User: How does a small helical binder grip a helical surface covered in charged and polar side chains, with only a few greasy patches? The target is a bacterial GatB/YqeY domain-containing protein, and the binder has 68 residues.

Target sequence: MAIGEKIGKDIIEAMKARDSFRTETLRMVKSALKSKEIDKREALTESEELAVLQTMVKQRKDAAEQFAKGNRPELAQKEQDEIKMLEAYMPKTASEEEIRAVVQGALHTMANDGAKPGPKDMGPAMRVVQQRIMADGLHVDNKLVSSIVKEELAK

Starting binder: DPNMTPRERRTERLVIRLDELKGELRRAEARLAVLRVEQPGNRRTARADATTRRLKREVHAVIHRLQQ

Structure prediction before any mutation:
Amino acid sequence: MAIGEKIGKDIIEAMKARDSFRTETLRMVKSALKSKEIDKREALTESEELAVLQTMVKQRKDAAEQFAKGNRPELAQKEQDEIKMLEAYMPKTASEEEIRAVVQGALHTMANDGAKPGPKDMGPAMRVVQQRIMADGLHVDNKLVSSIVKEELAK
Amino acid sequence: DPNMTPRERRTERLVIRLDELKGELRRAEARLAVLRVEQPGNRRTARADATTRRLKREVHAVIHRLQQ
């Protein structure tokens, strides 16, 4: 079932529950999907619907960061609340904690096979980590993986 | 949609425009928040404030049209 169909059903349920924040947020998703559909002049594939959601999440993450820097934590929190709602419609991605655990396991294995890996081992470490991610079937943010590997190698 | 009435088509266009404006406003408000901390009193901050106020007016105008 397409993400857009689920959104349409959930808007109706949010309206019945008088959940105005959820109703407004989901209407923005519907509008973004419709706008992309109009530009394409065809129905969106599920992959294309997911890409729209990914863009919306990135925009909100960027805004949340800026609001925090601008001493507006209440607005940053609103962005995070919207992100959480959008992510419920997306395939589960590995959390920072899950990624860190995978990275730590990979580096531990490398240490057992030789010297403790350090910052110079970024390439080999990334290869082992990506192999584990693929084997576990995890969906990950590659920038987050790289950041965590770099952090763990510096310890 | 060939079965959509002119009024329904107008409403759909207005909702899409509203979402676009809200996205622009989100970015403008975030930028203004940073500028107020980092560059208070700078002309760049004043221009960002004016842009944010303009976008708020545009959002309210589209909301008003949706109510008609």

Expert: It has to cover those patches while matching the charges around them, here using its first helix. All structures and binding outcomes are predictions, with no experiment behind them.

User: The first candidate has Val15→Ile and Glu20→Ala. Val15 grazes the target's Ser31, and Glu20 its Ser35. What happens?

Expert: It outperforms the start in silico, so both edits carry forward. Ile15 still only grazes Ser31, and Ala20 has no steady partner. The contacts don't explain the gain, and neither edit can be credited alone.

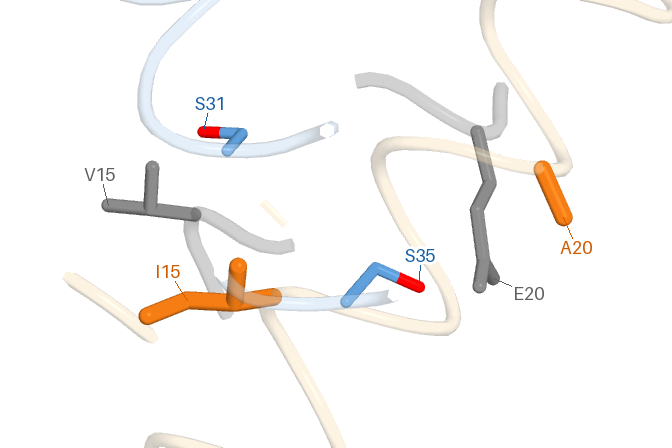
Val15→Ile and Glu20→Ala near target Ser31 and Ser35, with old side chains gray, new ones orange and target residues blue. Dashes in these pictures mark polar contacts in a single prediction; the text follows the consensus of the predictions, so the two can differ.

User: What about Val34→Ile with Glu38→Ile? Val34 rests on the target's Gln66 and Lys69, and Glu38 forms a salt bridge with that lysine.

Expert: Computed binding goes down sharply, and no reliable pose emerges. Extra bulk at 34 or a greasy group beside the lysine could be responsible.

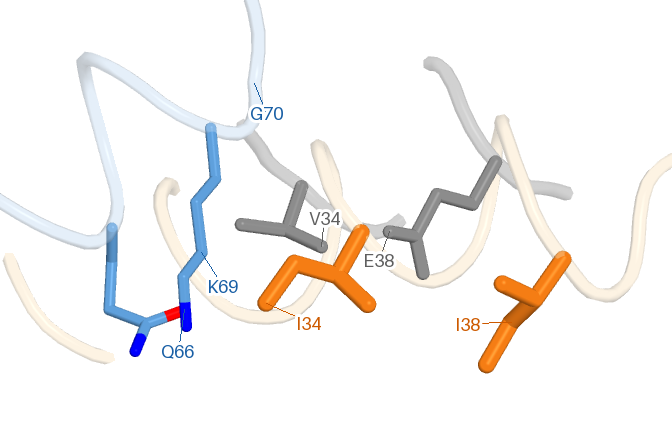
Val34→Ile and Glu38→Ile with target Gln66, Lys69 and Gly70.

User: And Ile15→Leu, where the isoleucine brushes the target's Ser31?

Expert: Computed binding holds level, and Ile15 stays. Leucine brushes the same serine, so branching probably matters little at such a light contact.

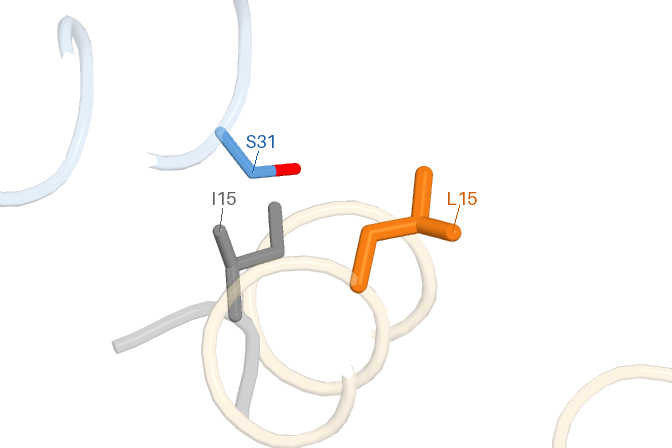
Ile15→Leu beside target Ser31.

User: Next are Asp19→Glu and Ala33→Val. Asp19 now lightly touches the target's Met28 and Ser31, while Ala33 lies against its Phe67.

Expert: This candidate badly underperforms the best design so far in silico, with no dependable placement. Valine's branching suits helices poorly, but the longer acid could equally be at fault.

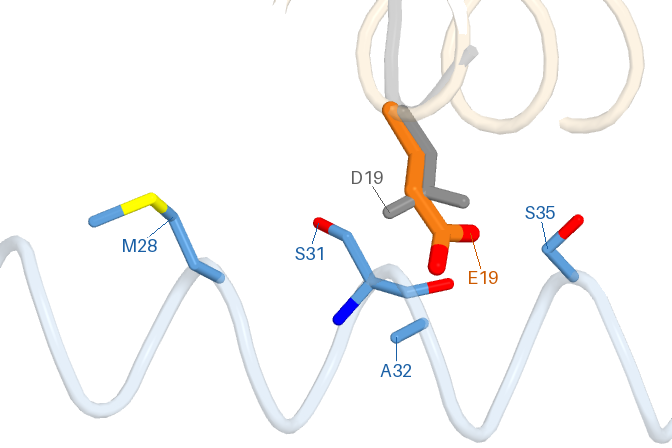
Asp19→Glu overlaid near target Met28, Ser31, Ala32 and Ser35.

User: How does Glu38→Gln fare, given the glutamate's salt bridge to the target's Lys69?

Expert: Expected affinity is about the same, and Glu38 remains. Glutamine makes no lasting contact, so the bridge seems dispensable. Its loss alone probably doesn't explain the earlier double-isoleucine result.

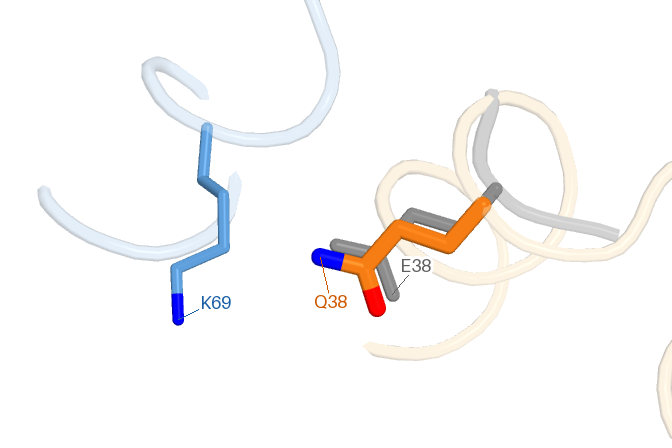
Glu38→Gln beside target Lys69.

User: Take Arg26→Gln with Glu29→Asp. Arg26 lies against the target's Arg60, Ala63 and Glu79, and forms salt bridges with Glu79 and Glu82 despite Arg60's like charge. Glu29 leans on the target's Phe67.

Expert: The modelled interface deteriorates severely, and the binder sits differently. Gln26 meets the target's Ala32 and Thr55 and hydrogen-bonds to its Val52 backbone, while Asp29 skims Thr55. Losing two salt bridges plausibly frees the helix, though both edits may contribute.

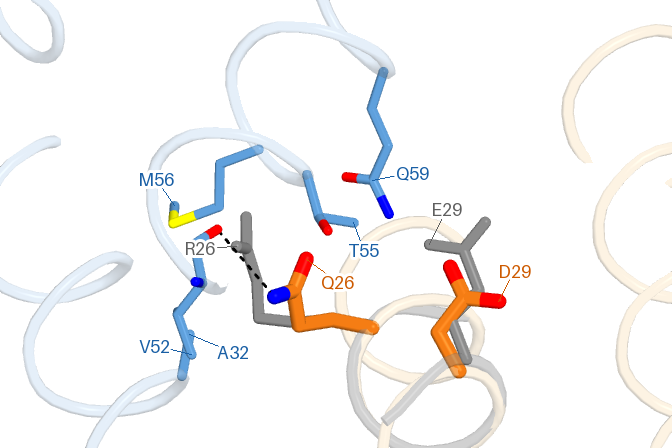
Arg26→Gln and Glu29→Asp overlaid near target Ala32, Val52 and Thr55.

User: What of Arg26→Tyr with Val37→Tyr? Arg26 bridges those two target glutamates, and Val37 covers the target's Gly70.

Expert: The pair is expected to reduce affinity greatly, and the binder finds no convincing position. Tyrosine cannot replace the charge at 26, and a ring at 37 might crowd the target's backbone.

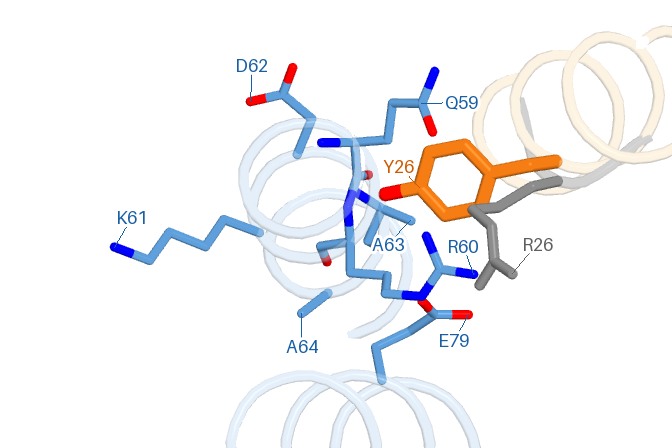
Arg26→Tyr overlaid near target Arg60, Ala63 and Glu79.

User: Then Ala30→Ile alone? The alanine nestles among the target's Ala63, Gln66 and Phe67.

Expert: Computed binding goes down steeply, leaving no trustworthy pose. The helices probably approach so closely here that a methyl fits and isoleucine does not.

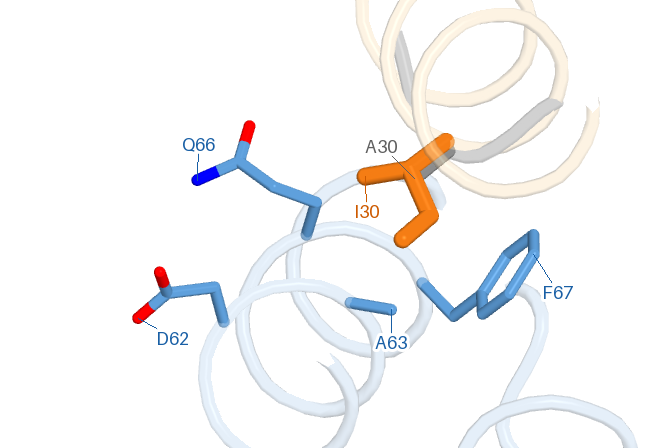
Ala30→Ile overlaid near target Ala63, Gln66 and Phe67.

User: Consider Arg26→Lys with Ala30→Ser, at that same pair of salt bridges and that same niche.

Expert: In silico it underperforms by a wide margin, with no settled binding mode. Lysine may not span two carboxylates as arginine's guanidinium can, or serine's hydroxyl may be costly to bury. Positive charge at 26 and small size at 30 appear insufficient.

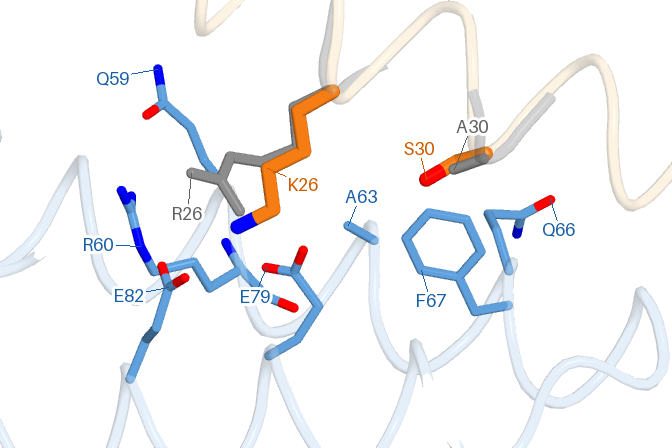
Arg26→Lys and Ala30→Ser overlaid near target Ala63, Phe67, Glu79 and Glu82.

User: What does Asp19→Tyr do, where the aspartate just reaches the target's Met28 and Ser31?

Expert: The modelled interface improves, making this the best design so far. Tyr19 lies across the target's Glu24, Arg27, Met28 and Ser31 and hydrogen-bonds to Glu24. The ring likely covers nonpolar surface that aspartate leaves open, while still offering a polar tip.

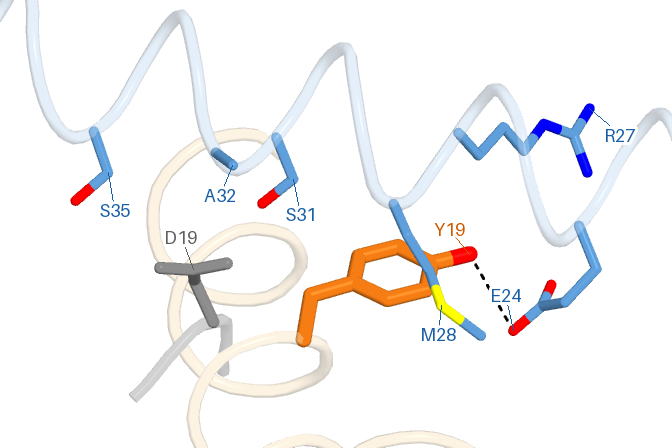
Asp19→Tyr with target Glu24, Arg27, Met28 and Ser31.

User: How about Glu29→Ser and Ala33→Trp? Both original residues touch the target's Phe67.

Expert: Computed binding hardly moves, and neither edit is kept. Both new residues contact Phe67, and Trp33 also reaches the target's Arg72. There seems to be room for a large ring at 33, at least alongside Ser29.

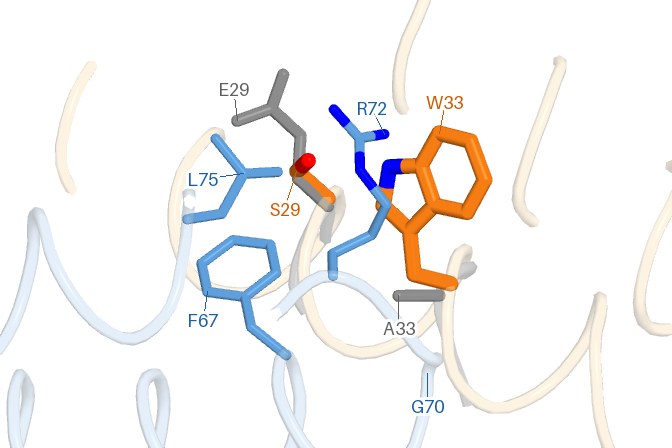
Glu29→Ser and Ala33→Trp with target Phe67 and Arg72.

User: And Glu12→Asp? The glutamate lies along the target's Lys34 and forms a salt bridge with it.

Expert: It performs comparably in silico, so Glu12 stays. The shorter aspartate loses steady contact, which suggests this outlying bridge adds little.

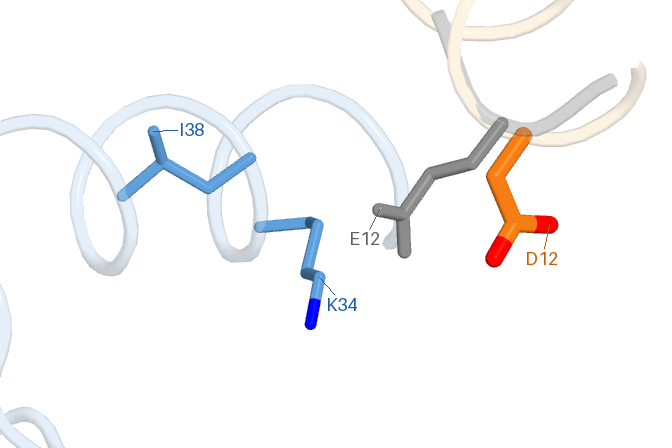
Glu12→Asp near target Lys34 and Ile38.

User: Suppose Glu12→Asp comes with Ala33→Arg, changing the partners of the target's Lys34 and Phe67.

Expert: The modelled interface deteriorates drastically, with no credible pose. Since Asp12 alone is neutral, Arg33 is the likely cause. Tryptophan's bulk is tolerated there, so repulsion from the target's nearby Arg72 is a better guess than size.

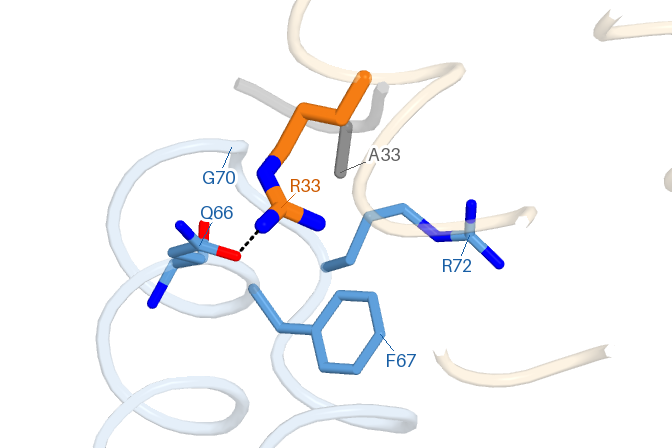
Ala33→Arg with target Gln66, Phe67 and Arg72.

User: What about Lys22→Met? The lysine forms a salt bridge with the target's Glu24.

Expert: That edit is expected to reduce affinity substantially. The binder shifts, and Met22 finds no consistent partner. Methionine offers similar length without the charge, so this bridge probably helps position the helix.

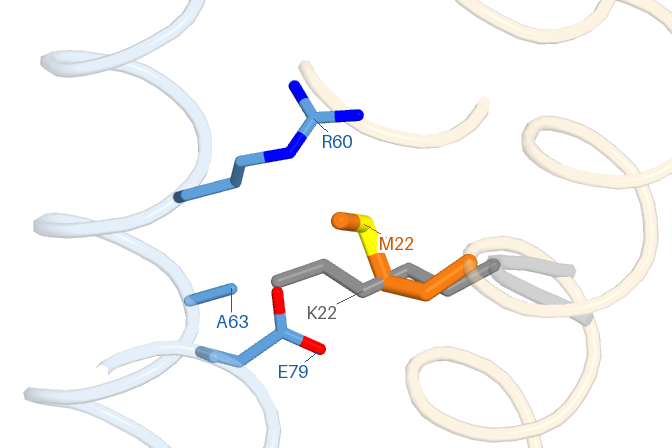
Lys22→Met overlaid near target Arg60, Ala63 and Glu79.

User: Now Tyr19→Arg with Lys22→Tyr. Both original residues engage the target's Glu24, and Tyr19 also covers its Arg27, Met28 and Ser31.

Expert: Computed binding goes far down, and the placement becomes uncertain. Losing Lys22's charge again may be enough, but this candidate cannot separate the two edits.

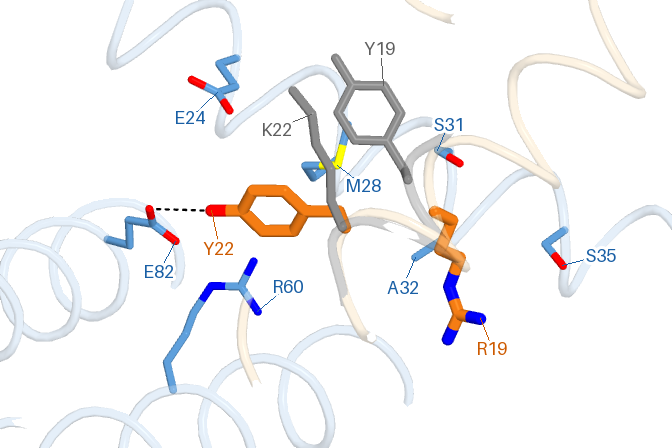
Tyr19→Arg and Lys22→Tyr with target Glu24, Met28 and Ser31.

User: And Tyr19→Arg with Glu29→Ala, replacing the ring over the target's Met28 and the acid against its Phe67?

Expert: The modelled interface is about as good, so Tyr19 and Glu29 remain. Arg19 lies on the target's Met28, Ser31 and Ala32 and hydrogen-bonds to Ser31, while Ala29 still touches Phe67. The binder's Leu18 gains contact with Met28, and its Arg36 nears the target's like-charged Arg72. Arginine's long chain may stand in for the ring, which points to Tyr22 as the previous candidate's problem.

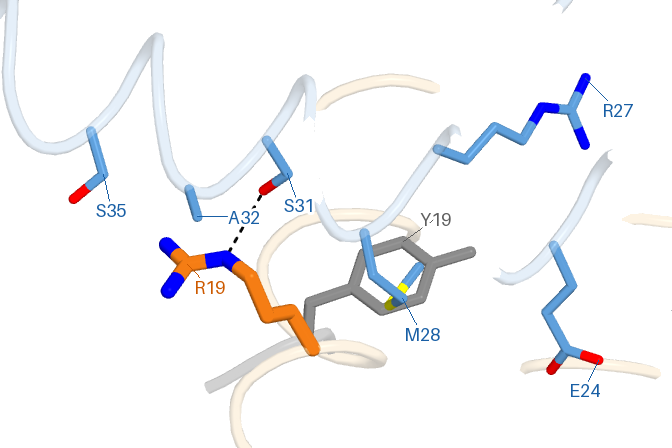
Tyr19→Arg with target Met28, Ser31 and Ala32.

User: What happens with Arg31→Leu? The arginine makes only glancing contact with the target's Gln66.

Expert: It underperforms heavily in silico. The binder adopts another pose, with Leu31 against the target's Gln66 and Phe67. A new greasy patch may favor a poorer arrangement, although the old contacts don't explain so large a loss.

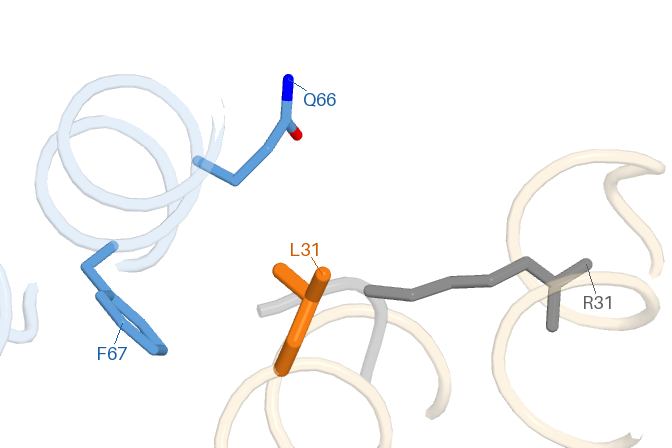
Arg31→Leu with target Gln66 and Phe67.

User: Which design comes out best overall, and what does this target want?

Expert: The best carries Val15→Ile, Glu20→Ala and Asp19→Tyr. It far outperforms the start in silico, and its interface is confidently predicted.

Final binder: DPNMTPRERRTERLIIRLYALKGELRRAEARLAVLRVEQPGNRRTARADATTRRLKREVHAVIHRLQQ

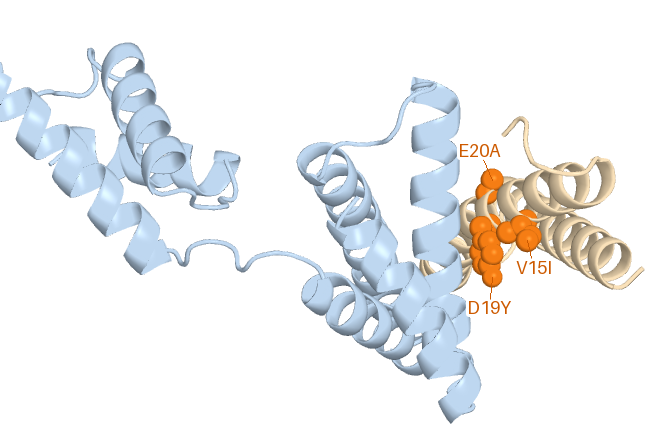
The whole final complex, with the target pale blue, the binder pale orange and side chains that differ from the start as orange spheres.

The predictions favor a helix held by two positive residues: Lys22 facing the target's Glu24, and Arg26 spanning its Glu79 and Glu82, although Arg26 is only ever replaced alongside another edit. They favor alanine at binder position 30, against the target's Ala63, Gln66 and Phe67. At 19 they favor a large side chain that can cover the target's Met28 and donate a hydrogen bond, with tyrosine the best supported.

Binder positions 29 and 33 flank the target's Phe67 and accept some variation, while Val34 and Val37 cover its Gln66 and Gly70. The outlying salt bridges from the binder's Glu12 and Glu38 look optional. On the binder, the predictions argue against removing the charge at 22, replacing Arg26, adding bulk at 30, or placing leucine at 31 or arginine at 33.